The starting design was a 121-residue nanobody set against a bacterial protein, the cytotoxic translational repressor of a toxin-antitoxin stability system.

Target sequence: MKPISYTRAAIKALQRMPANTSARIVGKIEAYAADPASQANNVKALKGRDGIRLRVGDWRVIMEDGVVLAVLEIGPRGGVYE

Starting nanobody: EVQLVESGGGLVQPGRSLTLSCAASGFTFSSYDMTWYRQAPGKQRELVALIGVFTTYKADSVKGRFTISRDNAKNSIYLQMNSLRPEDTALYYCAADKPSDTIVVGKADYWGQGTQVTVSS

Folding the sequences together gives this model.
Amino acid sequence: MKPISYTRAAIKALQRMPANTSARIVGKIEAYAADPASQANNVKALKGRDGIRLRVGDWRVIMEDGVVLAVLEIGPRGGVYE
Amino acid sequence: EVQLVESGGGLVQPGRSLTLSCAASGFTFSSYDMTWYRQAPGKQRELVALIGVFTTYKADSVKGRFTISRDNAKNSIYLQMNSLRPEDTALYYCAADKPSDTIVVGKADYWGQGTQVTVSS
Repeated sequence: MKPISYTRAAIKALQRMPANTSARIVGKIEAYAADPASQANNVKALKGRDGIRLRVGDWRVIMEDGVVLAVLEIGPRGGVYE
Repeated sequence: EVQLVESGGGLVQPGRSLTLSCAASGFTFSSYDMTWYRQAPGKQRELVALIGVFTTYKADSVKGRFTISRDNAKNSIYLQMNSLRPEDTALYYCAADKPSDTIVVGKADYWGQGTQVTVSS
């Protein structure tokens, strides 16, 4: 499984969520880190910059998929690079 | 010269509680992010809880059951573990890392030797 890093902003976002919501988001991030193809229907390339957006229900996860999977931001639909 | 020494592990029945401690020396404790990790046999090391200069995080599997705290006067962090379950069985590690804009899971400047927690009937 590819190493995962989280920004402070991403960590703060996860802590503010209900446990079931943050657990689902973390689970999808880990699933992507283990096998990106498993999340293909939920991933889009970002427009105008490097990185990807992972959809988890009404939430969007902004990531850069390099040697380390870098989780940059987590936010609700409409608030994060839509 | 840096030391992180975990203590408080043991064998306990499901539903019981334990308090883990990690005593630190050899660095400016109040300026470091402190983390509890755990590793069960055959599994990857898991971040359990972090208490940093600016941020606190608890893994979702332990939210509502575990509480992390720090005492800068004693150069120590603690993990209060309530309602223990067999799946909490693991070697628990204390780790220290300089604050940064990112947290890399499983990477830290300093690591303790670990304290074993076993939850079994």

All structures and outcomes here were computed, not measured. Numbering runs sequentially along each chain rather than by an antibody scheme, and residues are the binder's unless marked as the target's.

CDR3 lay along a target strand, with D101, I103 and V105 pairing backbone to backbone with target R8, Y6 and I4, respectively. In CDR2, Y57 rested against the target's helical I11, L14 and Q15, while framework residues D60 and K63 hydrogen-bonded to target S22. Each variant was made from the best design so far, called the parent, and compared with it.

## V53G and V104T

With the swaps V53G and V104T, the predicted grip on the target tightened. Position 53 made no stable contact either way, and T104 lay against target S5 as valine had. Threonine keeps valine's strand-friendly branching and adds a hydroxyl, but neither swap can be credited alone. Both were carried forward.

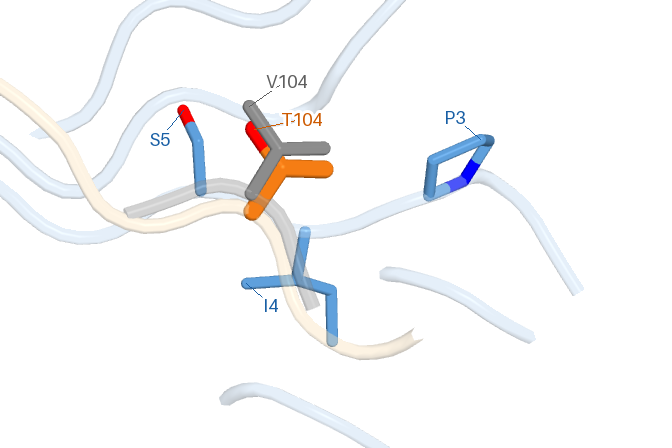
V104T is shown near target P3, I4 and S5, with the old side chain gray, the new one orange and target residues blue. The close-ups each come from a single predicted structure, whose polar contacts are dashed; a bond that most other predictions lack is treated as absent in the text.

## I103L

The I103L variant was predicted to bind far less strongly. Isoleucine had paired with the backbone of target Y6, whereas the leucine variant could not be placed reliably. Isoleucine's branch next to the backbone may help hold this stretch extended. The parent stayed.

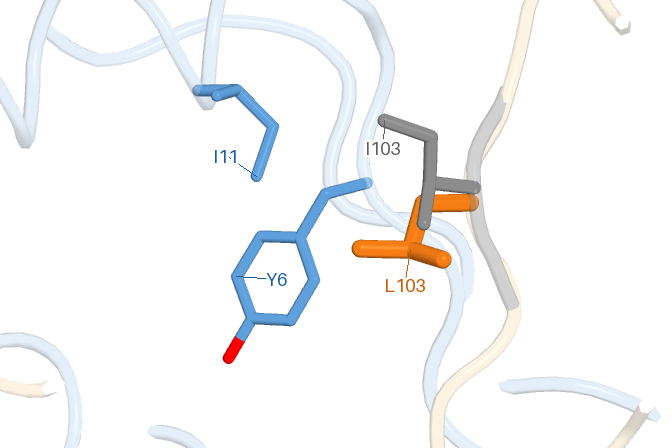
I103L is shown with target Y6 and I11.

## P99I

In the model, P99I made the binder much stickier toward the target. Both residues only grazed target R8, but I103 now settled against that arginine, while D101 lost its backbone bond to it. Removing proline's rigid ring may have let CDR3 adjust, though the contacts hardly explain so large a gain. This variant became the parent.

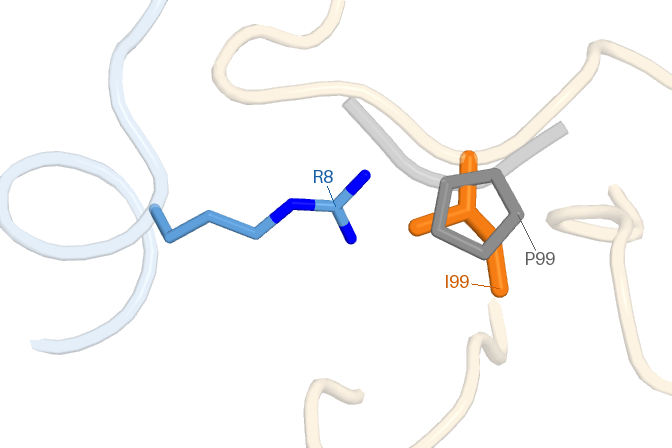
P99I is shown beside target R8.

## V105P

With V105P, the binder was expected to hold the target far less firmly. Proline still touched target Y6, but the backbone bond to target I4 disappeared. Proline has no amide hydrogen to donate, which probably broke the strand pairing here. D101 regained its bond to target R8, yet the swap was dropped.

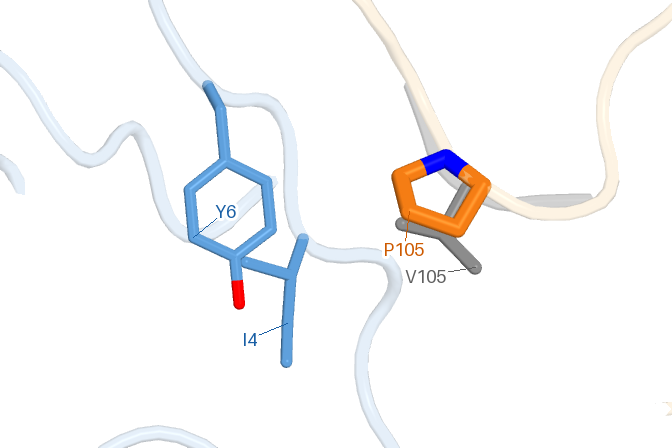
V105P is shown with target I4 and Y6.

## T55E

T55E weakened predicted binding. Threonine had nestled against target I11; glutamate gave that up and merely brushed target R8, although D101 recovered its backbone bond there. A nearby opposite charge, without a salt bridge, apparently could not repay the lost packing. T55 was retained.

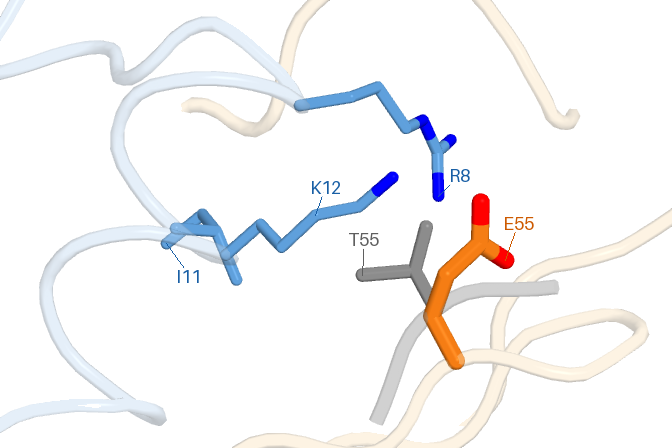
T55E is shown among target R8, I11 and K12.

## G52S

For G52S, computed binding was greatly diminished. Glycine had made no lasting contact, and serine added a hydrogen bond to target R8, so the contacts do not explain the loss. The loop may need a backbone shape that glycine adopts most easily. The parent was unchanged.

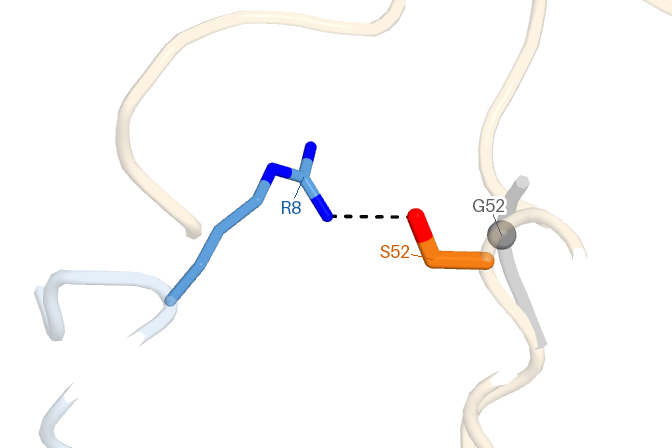
G52S is shown next to target R8.

## F54G

The modelled grip of the F54G variant tightened. Phenylalanine had only skimmed target K12, and glycine made no steady contact itself. Its neighbours gained, however: T55 and the backbone of G52 both formed hydrogen bonds to target R8. Less bulk or more flexibility may have let CDR2 settle around the arginine. F54G joined the parent.

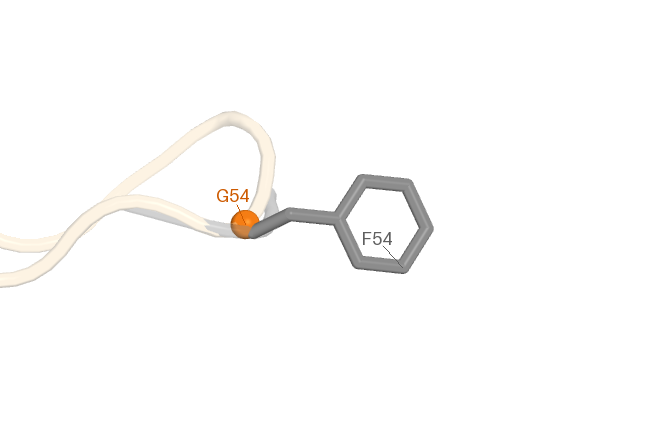
F54G is shown with no target residue close enough to draw.

## Y57R and I103P

The variant carrying Y57R and I103P was predicted to bind much less strongly. In the parent, Y57 lay against target I11 and Q15, while I103 bonded to target Y6 and touched target R8. No dependable pose emerged for the variant. Proline could disrupt strand pairing, and arginine could suit the partly nonpolar helix face poorly, but their effects cannot be separated. Neither was kept.

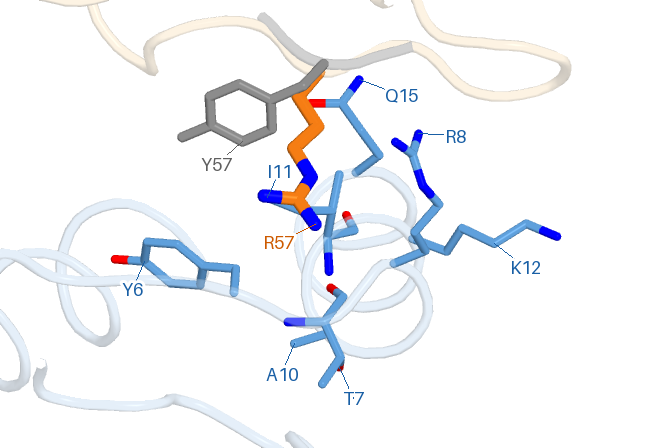
Y57R is shown with the variant laid onto the parent's pose, near target Y6, T7, R8, A10, I11, K12 and Q15.

## T104F

T104F rendered the modelled binder less sticky. Phenylalanine kept the contact with target S5 and reached target V68, while T55 gained target K12 and I103 gained target I11. However, T102 lost its packing against target Y6 and T7. The ring may have bought new contacts at the expense of the fit along the strand. Threonine stayed.

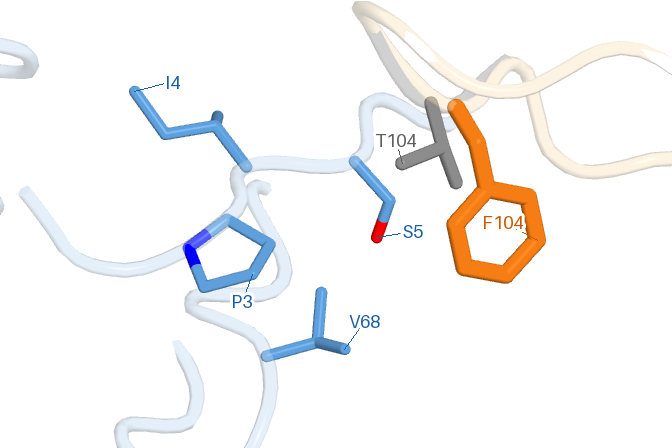
T104F is shown with target P3, I4, S5 and V68.

## I103W

With I103W, the binder held the target less firmly in the prediction. Tryptophan preserved the backbone bond to target Y6 but leaned on that tyrosine instead of target R8, and T55 lost its bond to the arginine. Together with I103L, this suggests that isoleucine's shape mattered more than hydrophobicity alone. The swap was set aside.

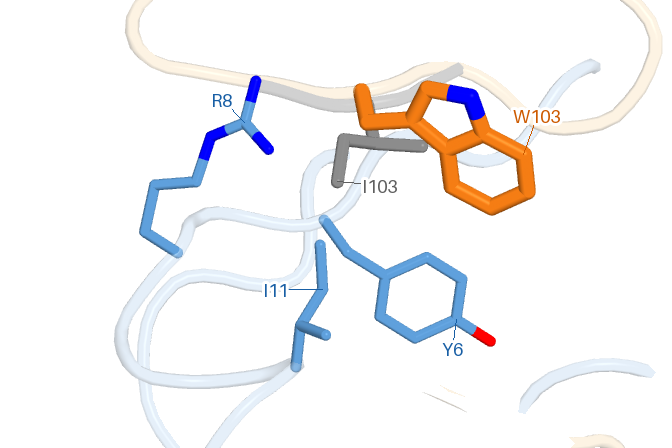
I103W is shown among target Y6, R8 and I11.

## Y57F and T104H

Y57F and T104H together weakened computed binding. F57 kept target I11 and Q15 and added target L14, while H104 remained against target S5. T102 again lost its hold on target Y6 and T7. That echo of T104F casts suspicion on a ring at 104, although losing tyrosine's hydroxyl may also have mattered. The parent stood.

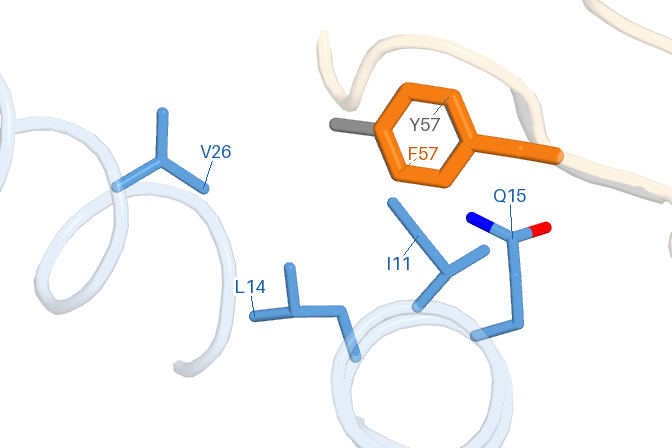
Y57F is shown with target I11, L14, Q15 and V26.

## T102H

For T102H, predicted binding was roughly preserved. Threonine's packing against target Y6 and T7 gave way to glancing contacts with target S5, Y6, T7 and L72, and D60 picked up target A19. These small changes may have balanced out. With no clear gain, T102 remained.

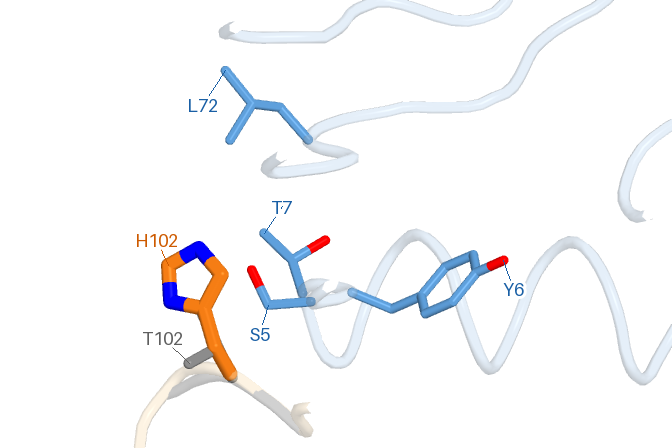
T102H is shown near target S5, Y6, T7 and L72.

## D101P and V105I

With D101P and V105I, the expected grip neither tightened nor loosened appreciably. P101 kept the backbone bond to target R8, presumably through its carbonyl, which proline can still offer. I105, branched like valine, still paired with target I4 and touched target Y6. Neither swap was carried forward.

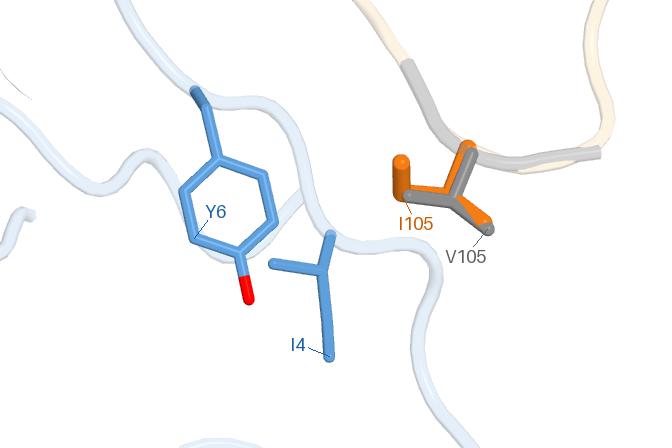
V105I is shown beside target I4 and Y6.

## K58Y

The K58Y variant was predicted to bind about as strongly as the parent. Both residues reached target Q15 through a backbone hydrogen bond, which probably explains why the side chain mattered little. Lysine was kept.

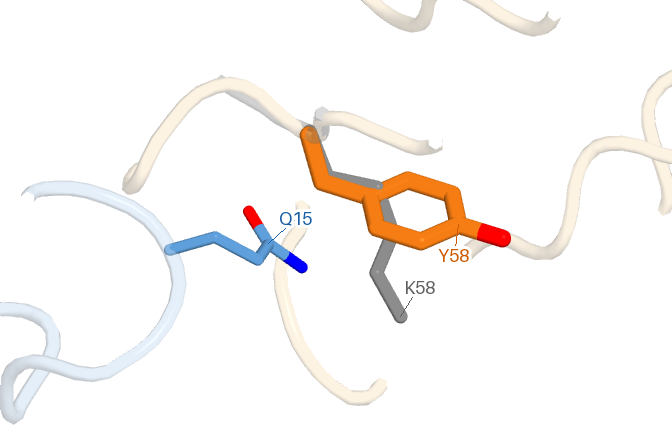
K58Y is shown with target Q15.

## D33Y

In the model, D33Y left the binder far less sticky. This CDR1 aspartate had formed a salt bridge with target R8. Tyrosine hydrogen-bonded to the arginine and lay against it, but offered no negative charge. G52 and T55 also lost their bonds to it, and K63 lost one to the backbone of target M17. The small acid probably anchored a wider network, and it stayed.

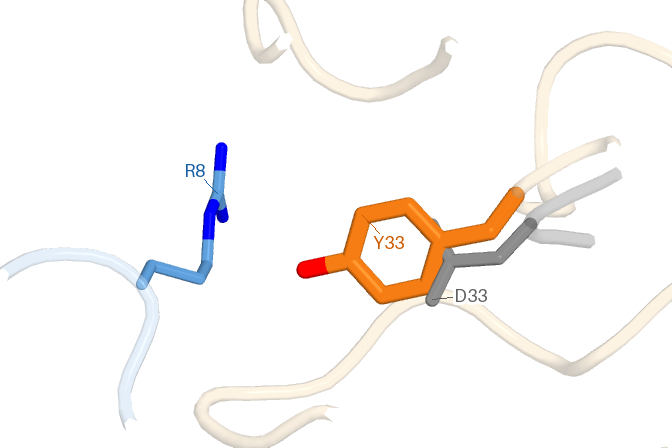
D33Y is shown beside target R8.

## G52W

With G52W, the binder was expected to hold the target less firmly. Glycine's backbone bond to target R8 was replaced by packing against target R8, I11 and K12, while T55 lost both its hydrogen bond and its packing. The much smaller serine had also hurt, in an earlier parent, so glycine's backbone freedom may matter beyond its size. The swap was dropped.

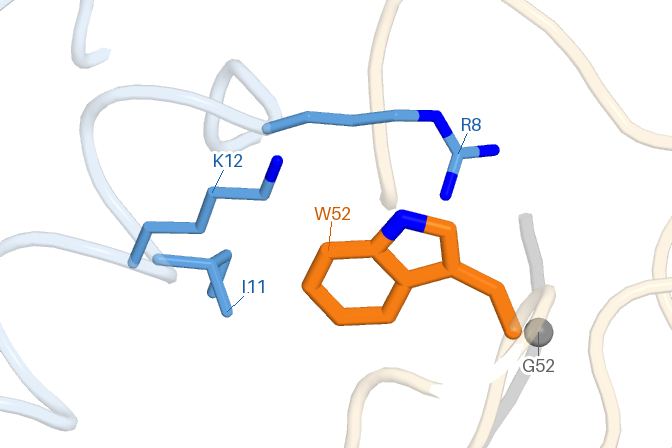
G52W is shown among target R8, I11 and K12.

## T56R

T56R left predicted binding essentially as it was. Threonine and arginine alike only grazed target I11 and Q15, suggesting that this side chain contributed little to the interface. The parent was retained.

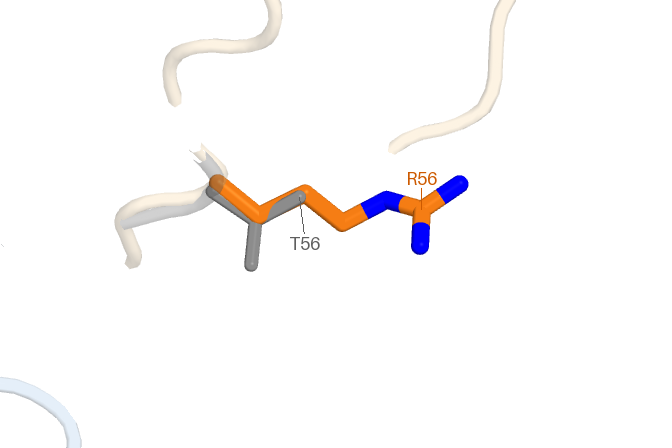
T56R is shown with no target residue near enough to draw.

## The final design

The best design overall was the F54G variant, which carried V53G, F54G, P99I and V104T. It ranked far above the start, and its interface was predicted with confidence.

Final sequence: EVQLVESGGGLVQPGRSLTLSCAASGFTFSSYDMTWYRQAPGKQRELVALIGGGTTYKADSVKGRFTISRDNAKNSIYLQMNSLRPEDTALYYCAADKISDTITVGKADYWGQGTQVTVSS

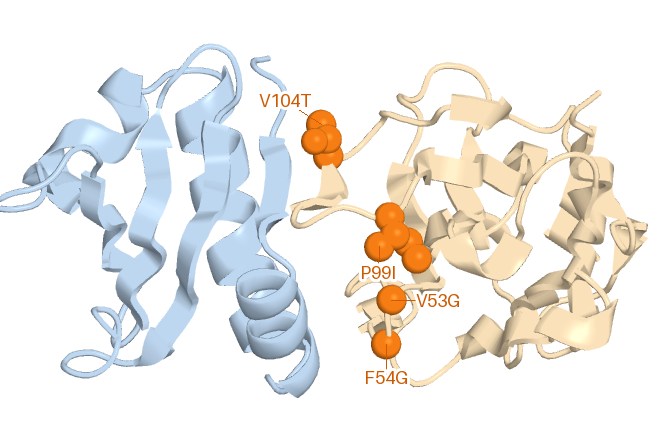
The whole final complex is shown with the target pale blue, the binder pale orange and the side chains that differ from the start as orange spheres.

## What this target wants

The predictions favored a binder that surrounds target R8, with aspartate at 33 for the salt bridge, glycine at 52 for a backbone bond, and threonine at 55 to bond to the arginine while touching target I11. Glycine at 54 and isoleucine at 99 seemed to help indirectly.

Along the target strand, they favored side chains branched next to the backbone: isoleucine at 103, threonine at 104, and valine or perhaps isoleucine at 105. Y57, D60 and K63 covered the helical surface, although Y57 was never changed alone and the other two were untested. Positions 56, 58, 101 and 102 tolerated the swaps tried.

The predictions argued against replacing G52, trading the acid at 33 for tyrosine, or placing glutamate at 55, leucine or tryptophan at 103, a bulky ring at 104, or proline where the backbone must donate a hydrogen bond. Added contacts were a poor guide when they came at the cost of the strand fit or the network around target R8.